# Nanobody substitutions at a helical surface of PriL

The nanobody covers a largely helical surface of PriL, the large subunit of DNA primase from Thermoplasma acidophilum. Aliphatic and aromatic side chains lie among charged and polar ones here, and several loops complete the site. All structures are models, and each effect on binding is a computational judgment of the predicted interface rather than a measurement.

Target sequence: MILPDRKQILDRELIRRIADTTISGSGHSDGLSEYASIRKAAFAFVESAVLGDQAYSPIENAELAFIVWILAALDENIITARTIIKARDTVEKQLRLVEHYEDLEEFGSRLGIEISVFGEQIGKDHLYRIGVADFATYASRVTGSKYRLSNQIVREGYVYVDEDVMAKVLREAFVSFMFDTLDQIRKEDAIETIKSVLDDLEKIRESYRKAHNVRMIAGKGDASMFPPCMKEIIKNLESGVNVSHMGRLALASFLHKAGYSEDEIVPYFRNAPDFDENITRYQIKHISGEISGTEYTPPKCETMRSNHLCYMDDDPLCHREWMKHPLTYYEVKRRNRKIR

Starting nanobody: QLQLQESGPGLVKPSETLSLTCTVSGGSISSGGYYWGWIRQPPGKGLEWIGHIWHSGRTRYKPSLENRVTISVDTSKNQFSLKLSSVTAADTAVYYCARETHMGFFDSRGQGTLVTVSS

This is the structural model for those sequences.
């Protein structure tokens, strides 16, 4: 299980030793072989996050530490975000598998969160107690009415929650921990510290570009061909319902990759409560790579699900085993329409 | 409900320092998770990102403005600020404060305040 340790992550000399360890490896079975394994696993994790690989791959504290230094050296917003989201989802799965309450309390303690397990249930399956301030901070980042404070059992400054709410709160605190820790590492220091593996950093950038520089379909389809996840985001925006940052990013990048122009994308956001056309246009330019040089793509279906953005219901195409991406859904719908 | 409000002088003389403050309510800067940024729109021109600050005090600025910009944060007052030195007429714009994600997306912003640079 990952137990966050900022001191270990920021140990620049440890990171340098991991980076500098040779794979020619002399054959020694001491800590040198372990460092090469840690480095390899860290790069594999970042690449899998970039490619949207859905396989659960457990990592430990040393791999996490090296991942943070990879992200600091890359300094690419979308790669950082995808990697931290994959780590978040890995941690959430680990939290649901914890056998001993002390491990959950230790995890919370390392994140500075007031969480405990108490001996009495309040309602069915409400075994966990979280300080109300911590709940308010992190639960606000989880989409869904289930996670709103007004829908919780609150007593004497504590919120009493089930395993699902506990795992979601702790995963969001872990995200904050990752960004706080990453922020403490200067890019220049990261590049110097892991300079022996800079070629592997460039391979990650190349993997992102190859996977996400997908040629869009010639000509646009219409909204009837959109996947249910995008239709639901559109419906919520039209209704003035709050749509998370990930939902807005997913829709804007989907429309861009589907061949929609900036002028065609902007109207989808017009009914958002805080809509500003010029800010929206800037954000679309950012997603399209016009400002950043790097295009964004919508998340794969697994990531959409983990962000509570998947609305596949009874849709037969969404339930195909090979259906893993919103853009794939759209392409299949367009292709079938053309055959007719 | 998170709200951001810009405040500061609407008129600044050339060569002086433009100074704005953003007050955050309904959320906390110190809790982390977001950058706190400044953006502007000159009359008749596109939106321009100026820079942002993390709750730790760590900043990043648009390179062309870097030597004139200071962004600071006061987590105890739940505020962050912009100072832009040596202003000219080209710095006349509507200035917005905003909450920024790590992907560069603004998920909350203020109403904006016009700052005019004029003699």
């Amino acid at each position: 299980m990952i137990l966050p340790d900022r001191k270990q992550i920021l140990d620049r000399e440890l990171i340098r030793r991991i980076a500098d360890t040779t794979i020619s490896g002399s054959g020694h079975s001491d800590g040198l072989s372990e460092y090469a394994s840690i480095r390899k696993a860290a790069f594999a994790f970042v690449e899998s996050a970039v490619l949207g690989d859905q396989a659960y791959s457990p990592i430990e504290n040393a791999e996490l530490a090296f991942i943070v230094w990879i992200l600091a050296a890359l300094d690419e917003n979308i790669i950082t975000a995808r990697t931290i989201i994959k780590a978040r989802d890995t941690v959430e799965k680990q939290l649901r598998l914890v056998e001993h309450y002390e491990d959950l309390e230790e995890f919370g303690s390392r994140l500075g969160i007031e969480i405990s397990v108490f001996g009495e249930q309040i309602g069915k399956d409400h075994l966990y107690r979280i300080g109300v301030a911590d709940f308010a901070t992190y639960a606000s980042r989880v989409t869904g009415s289930k996670y709103r404070l007004s829908n919780q059992i609150v007593r004497e400054g504590y919120v009493y929650v089930d395993e699902d709410v506990m795992a979601k709160v702790l995963r969001e605190a872990f995200v904050s921990f990752m960004f706080d820790t990453l922020d403490q590492i200067r890019k220049e220091d990261a590049i110097e510290t892991i300079k022996s593996v800079l070629d592997d950093l460039e391979k990650i950038r190349e993997s992102y570009r190859k996977a996400h520089n997908v040629r869009m379909i010639a000509g646009k389809g219409d909204a009837s061909m959109f996947p249910p996840c995008m239709k639901e985001i559109i419906k919520n925006l039209e209704s003035g319902v709050n749509v998370s940052h990930m939902g807005r990013l997913a829709l804007a990048s989907f429309l861009h990759k589907a061949g929609y122009s900036e002028d065609e994308i902007v109207p989808y956001f017009r009914n958002a409560p805080d809509f500003d056309e010029n800010i929206t246009r800037y954000q679309i330019k950012h997603i399209s790579g016009e400002i950043s040089g790097t295009e964004y793509t919508p998340p794969k279906c697994e990531t959409m699900r983990s962000n509570h953005l998947c609305y596949m219901d009874d849709d037969p195409l969404c339930h195909r085993e090979w259906m893993k991406h919103p853009l794939t859904y759209y392409e299949v719908k367009r292709r079938n329409r053309k055959i007719r | 409900q998170l709200q951001l409000q810009e405040s500061g002088p609407g008129l600044v003389k050339p060569s002086e320092t433009l100074s704005l403050t953003c007050t955050v309510s309904g959320g906390s800067i110190s809790s982390g998770g977001y950058y706190w940024g400044w953006i502007r729109q000159p009359p008749g021109k596109g939106l321009e990102w100026i820079g942002h600050i993390w709750h730790s005090g760590r900043t990043r600025y648009k390179p062309s403005l870097e030597n004139r910009v200071t962004i600071s944060v006061d987590t105890s007052k739940n505020q962050f600020s912009l100072k832009l030195s040596s202003v000219t007429a080209a710095d006349t714009a509507v200035y917005y404060c905003a909450r920024e994600t790590h992907m560069g997306f603004f998920d909350s912003r203020g109403q904006g305040t016009l700052v005019t640079v004029s003699s």

Numbering runs sequentially along each chain and follows no antibody scheme. In the starting model, the binder's CDR1 meets target Arg141, and CDR2 lies along target Phe179, Asp180 and Asp183. CDR3 reaches target residues including Ala81, His245, Leu249 and Gln283, while the framework rests against target Asn278, Ile279 and Tyr282. Each mutant is compared with the parent, the best design at that point.

## Arg58→Lys

Binder Arg58, in CDR2, hydrogen-bonds to the backbone of target Asp183 and lies against Asp183 and Arg186. If the binder is given Arg58→Lys, it is predicted to bind the target worse.

The mutant has no reliable pose, so its contacts cannot be read. Lysine keeps the positive charge, which suggests that arginine's reach or its flat, hydrogen-bonding guanidinium group matters. Arg58 stays.

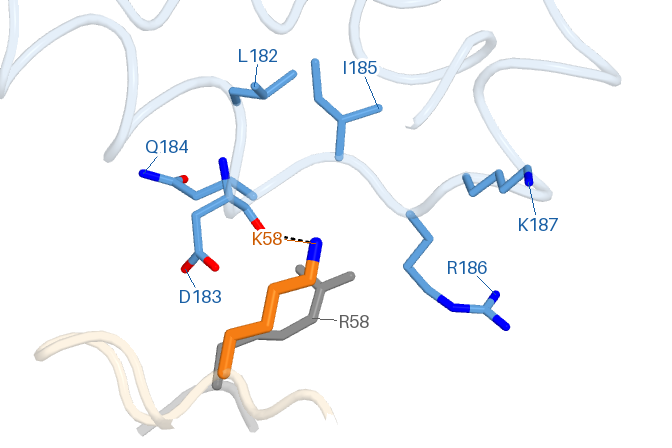
Arg58→Lys beside target Asp183, Ile185 and Arg186, with the old side chain in gray, the new one in orange and target residues in blue. In every panel, a dashed line is a polar contact in that particular model; some don't hold up in repeat predictions, and the text doesn't count them.

## His102→Asn

In the binder's CDR3, His102 rests on target Phe179. Against the parent, His102→Asn is expected to lose on binding.

The model cannot place this mutant with confidence. A small polar amide is plausibly a poorer partner than a ring for the target's phenylalanine. The parent is unchanged.

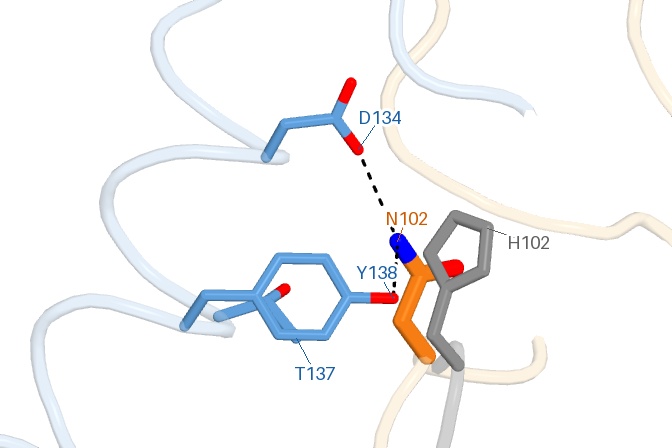
His102→Asn, with the old binder laid onto the new pose and target Asp134, Thr137 and Tyr138 drawn.

## His102→Tyr

The same binder histidine, whose contact is target Phe179, now becomes a larger aromatic residue. Applied to the parent, His102→Tyr favors predicted binding.

Tyr102 keeps the contact with Phe179 and also reaches target Ala81 and Val175. The larger ring probably covers this nonpolar patch more fully, a reading that also fits the result with asparagine. This mutant becomes the parent.

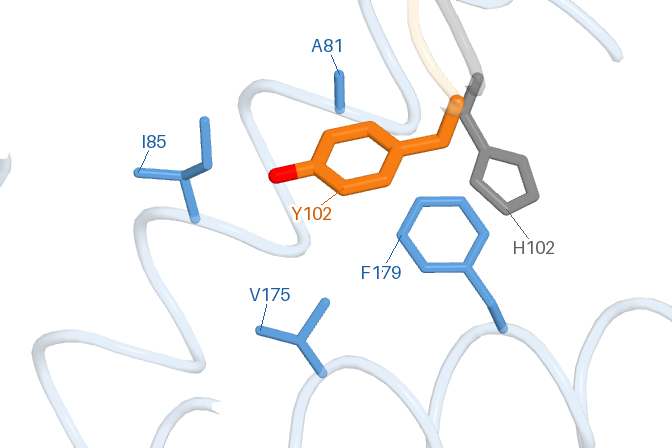
His102→Tyr among target Ala81, Ile85, Val175 and Phe179.

## His55→Tyr

Binder His55, in CDR2, sits against target Asp180 and hydrogen-bonds to it. What His55→Tyr does, basically, is reduce modelled binding.

Tyr55 makes both kinds of contact too, so the local picture does not explain the loss. Elsewhere, binder Arg58 trades its hydrogen bond to the backbone of target Asp183 for one to that of Leu182, and binder Leu47 leaves target Tyr282. Binder Ser31 and Met103 gain contacts with target Arg141 and His245, respectively. The bulkier ring may alter how the nanobody sits. His55 is kept.

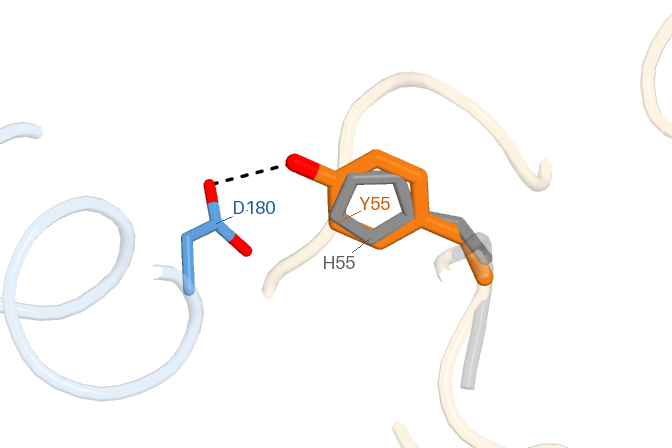
His55→Tyr next to target Asp180.

## Gly104→Asn

Gly104, in the binder's CDR3, only grazes target His286. In this binder, Gly104→Asn sharply reduces computed binding.

No dependable pose emerges. Glycine fits tight spaces and adopts backbone angles that other residues resist, and either property could matter here despite the sparse contact. The substitution is dropped.

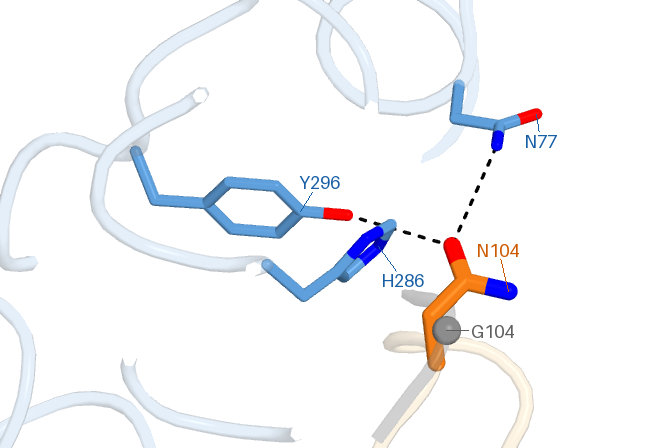
Gly104→Asn with target Asn77, His286 and Tyr296.

## Tyr34→Ile

Binder Tyr34, in CDR1, leans on target Arg141. Incorporating Tyr34→Ile is predicted to reduce affinity greatly.

The mutant's placement on the target is uncertain. An aromatic face suits arginine's flat, charged end, and branched isoleucine cannot offer one. Losing that pairing may be the cause, though a change in loop shape is also possible. The parent retains Tyr34.

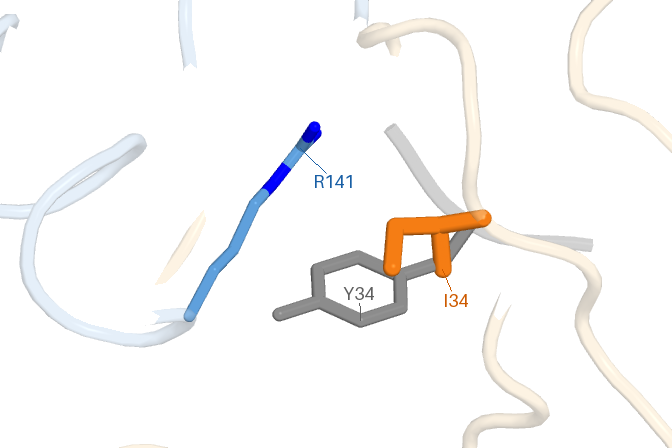
Tyr34→Ile beside target Arg141.

## Gly104→Ala

This substitution adds just a methyl group to binder Gly104, at its glancing contact with target His286. Given Gly104→Ala, the binder is expected to bind the target far worse.

Again the model finds no convincing pose. Small, nonpolar alanine and larger, polar asparagine both fare badly, which points to a need for glycine itself, whether for clearance or for backbone geometry. Gly104 stays.

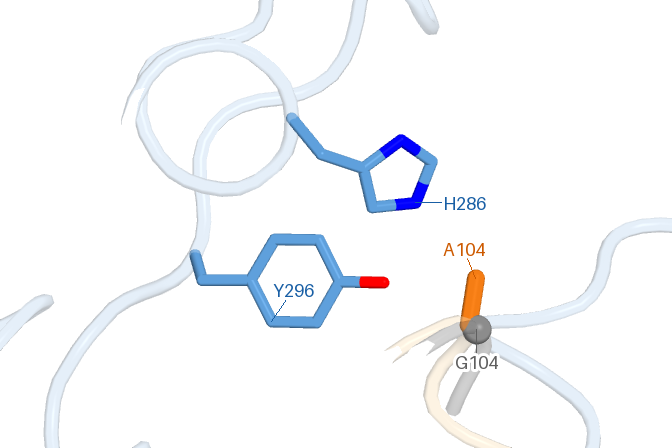
Gly104→Ala with target His286 and Tyr296.

## Phe105→Tyr

Binder Phe105, in CDR3, nestles against target His245, Gln283 and Ile287. Against the parent, Phe105→Tyr loses heavily on predicted binding.

There is no trustworthy pose from which to read a cause. The added hydroxyl may be hard to accommodate as this particular parent sits, but that is conjecture. The substitution is not carried forward.

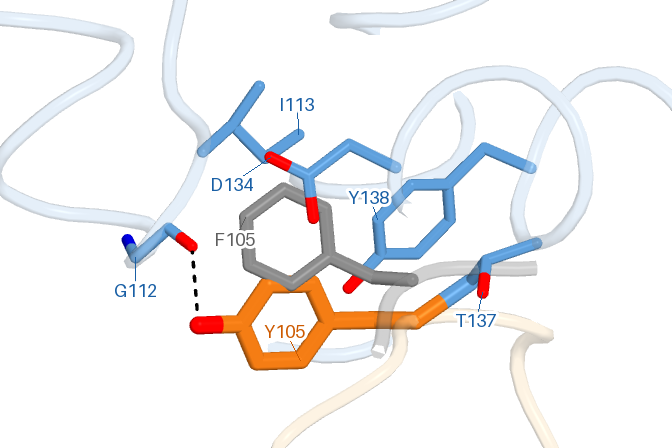
Phe105→Tyr, with the old binder laid onto the new pose and target Gly112, Ile113, Asp134, Thr137 and Tyr138 drawn.

## Trp54→Tyr

Trp54, in the binder's CDR2, lies across target Phe179, Asp180 and Asp183 and hydrogen-bonds to Asp180. Applied to the parent, Trp54→Tyr strongly favors modelled binding.

Tyr54 covers the same residues and hydrogen-bonds to both the side chain and the backbone of Asp180. The backbone of binder Gly32 also gains a hydrogen bond to target Ser176. The slimmer ring and its hydroxyl may let CDR1 and CDR2 settle better against this helix. The new parent carries Trp54→Tyr + His102→Tyr.

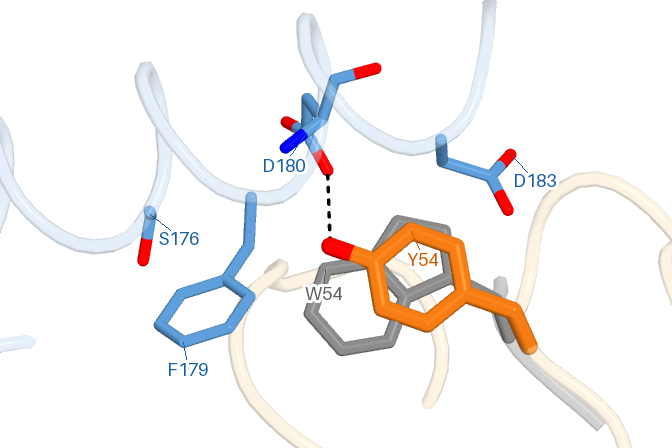
Trp54→Tyr along target Ser176, Phe179, Asp180 and Asp183.

## Tyr54→Arg

Binder Tyr54 spans target Phe179, Asp180 and Asp183, with hydrogen bonds to Asp180, and arginine brings a positive charge to this acidic stretch. In essence, Tyr54→Arg lowers predicted binding.

Arg54 forms salt bridges with both aspartates, but the pose shifts. Binder Gly32 loses its bond to target Ser176 and binder Ile39 leaves target Ile279, while the framework gains hydrogen bonds to target His308 and Asp313. Charge pairing apparently does not make up for the fit of the tyrosine ring. Tyr54 is kept.

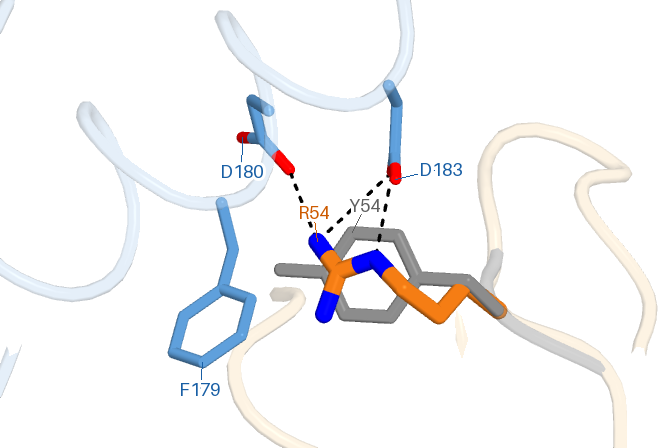
Tyr54→Arg near target Phe179, Asp180 and Asp183, with the old binder laid onto the new pose.

## Phe105→Tyr in the Tyr54 parent

In the current parent, binder Phe105 touches target Arg248, Leu249, Gln283 and Ile287. In this binder, Phe105→Tyr leaves computed binding about the same.

Tyr105 exchanges target Leu249 for His245. Binder Gly104 gains a backbone hydrogen bond to target His286, and binder Tyr96 and Asp107 add packing contacts. However, binder Phe106 loses its backbone bond to target Gln283, and binder Arg109 loses its salt bridge to target Asp276. These changes may cancel. The contrast with the earlier large loss suggests that tolerance of the hydroxyl depends on the rest of the binder. The parent keeps Phe105.

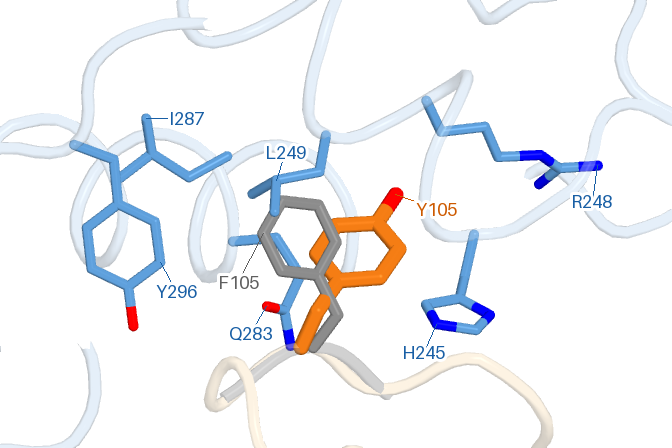
Phe105→Tyr among target His245, Arg248, Leu249, Gln283, Ile287 and Tyr296.

## His55→Asn

Binder His55 hydrogen-bonds to target Asp180, and asparagine offers a smaller polar group in its place. Incorporating His55→Asn is expected to reduce affinity.

Asn55 hardly reaches Asp180, although binder Ser31 and Phe105 pick up contacts elsewhere. The missing hydrogen bond may contribute, but tyrosine keeps such a bond and also ranks lower, so histidine's size and geometry probably matter as well. His55 remains.

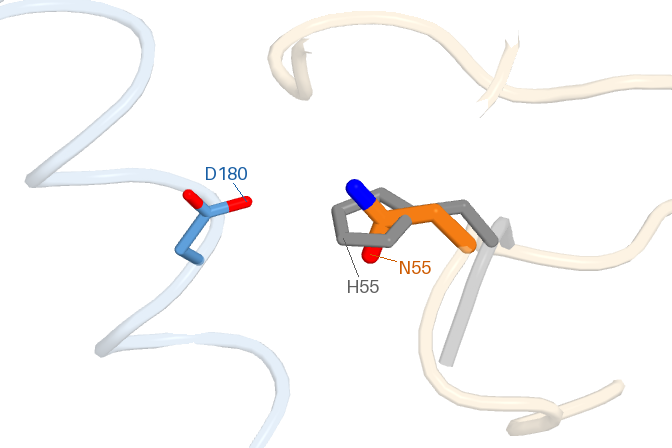
His55→Asn next to target Asp180.

## Arg60→Ile

Binder Arg60, in CDR2, forms a salt bridge with Asp75 in a target loop. If the binder is given Arg60→Ile, it is predicted to bind the target about as well as before.

Ile60 makes no consistent contact with the target. Binder Arg109 also loses its salt bridge to target Asp276 and binder Leu47 leaves target Asn278, while binder Met103 gains packing against target Tyr296. The salt bridges may contribute little overall, as is common where water competes for the charges. The parent stands, with Arg60.

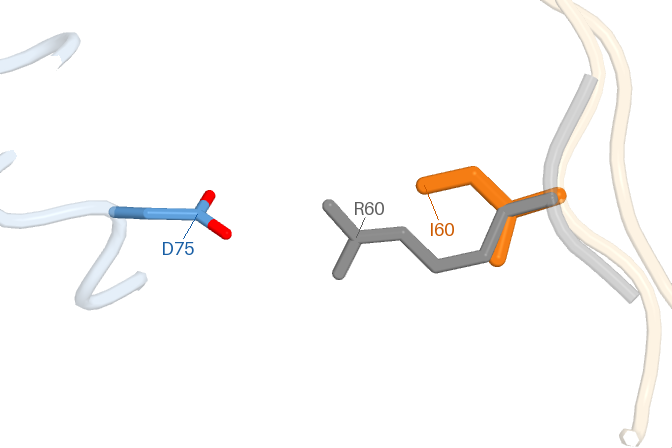
Arg60→Ile with target Asp75.

## Phe105→Trp

Binder Phe105, against target Arg248, Leu249, Gln283 and Ile287, is replaced by a larger fused ring. Against the parent, Phe105→Trp is predicted to win on binding.

Trp105 keeps target Arg248, Leu249 and Gln283, gives up Ile287, and reaches His245, Ala252 and Phe269. The indole seems to fill nonpolar space near Ala252 and Phe269 that neither phenylalanine nor tyrosine is seen to reach. This substitution is carried forward.

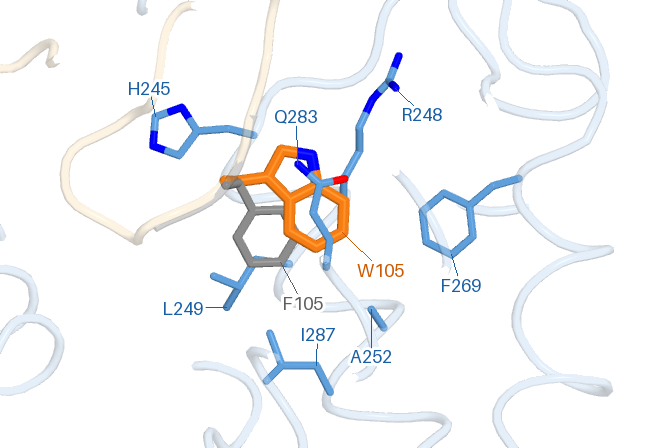
Phe105→Trp among target His245, Arg248, Leu249, Ala252, Phe269, Gln283 and Ile287.

## Trp54→Tyr + His102→Tyr + Phe105→Trp

The best design of the series carries Trp54→Tyr + His102→Tyr + Phe105→Trp. Its predicted binding is far better than that of the start, and its interface is modelled with confidence.

Final nanobody: QLQLQESGPGLVKPSETLSLTCTVSGGSISSGGYYWGWIRQPPGKGLEWIGHIYHSGRTRYKPSLENRVTISVDTSKNQFSLKLSSVTAADTAVYYCARETYMGWFDSRGQGTLVTVSS

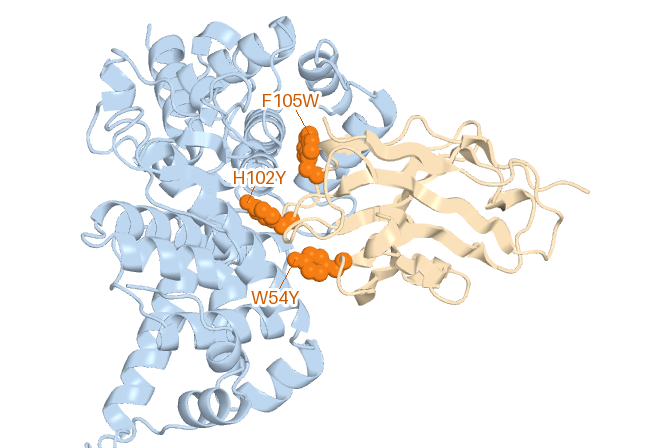
The whole final complex, with the target in pale blue, the binder in pale orange and the side chains that differ from the start as orange spheres.

## What this surface wants from a binder

The predictions favor aromatic side chains sized to each site. In CDR3, binder Tyr102 covers target Ala81, Ile85, Val175 and Phe179, and binder Trp105 extends to target Ala252 and Phe269. At binder position 54, tyrosine is preferred to the larger tryptophan, combining ring packing with hydrogen bonds to target Asp180.

They also favor keeping binder Tyr34 against target Arg141, binder His55 and Arg58 along the target's Asp180 to Arg186 stretch, and glycine at binder position 104. Binder Arg60 appears replaceable. Binder Met103, Phe106 and the framework residues over target Ile279 and Tyr282 supply further packing, though no mutant tests them.

The models argue against alanine or asparagine at binder position 104, isoleucine at 34, asparagine at 102, lysine at 58, and tyrosine or asparagine at 55. Tyrosine at 105 is neutral at best. Arginine at 54 is disfavored despite its salt bridges, which suggests that this acidic stretch rewards shape and hydrogen-bond geometry more than opposite charge alone.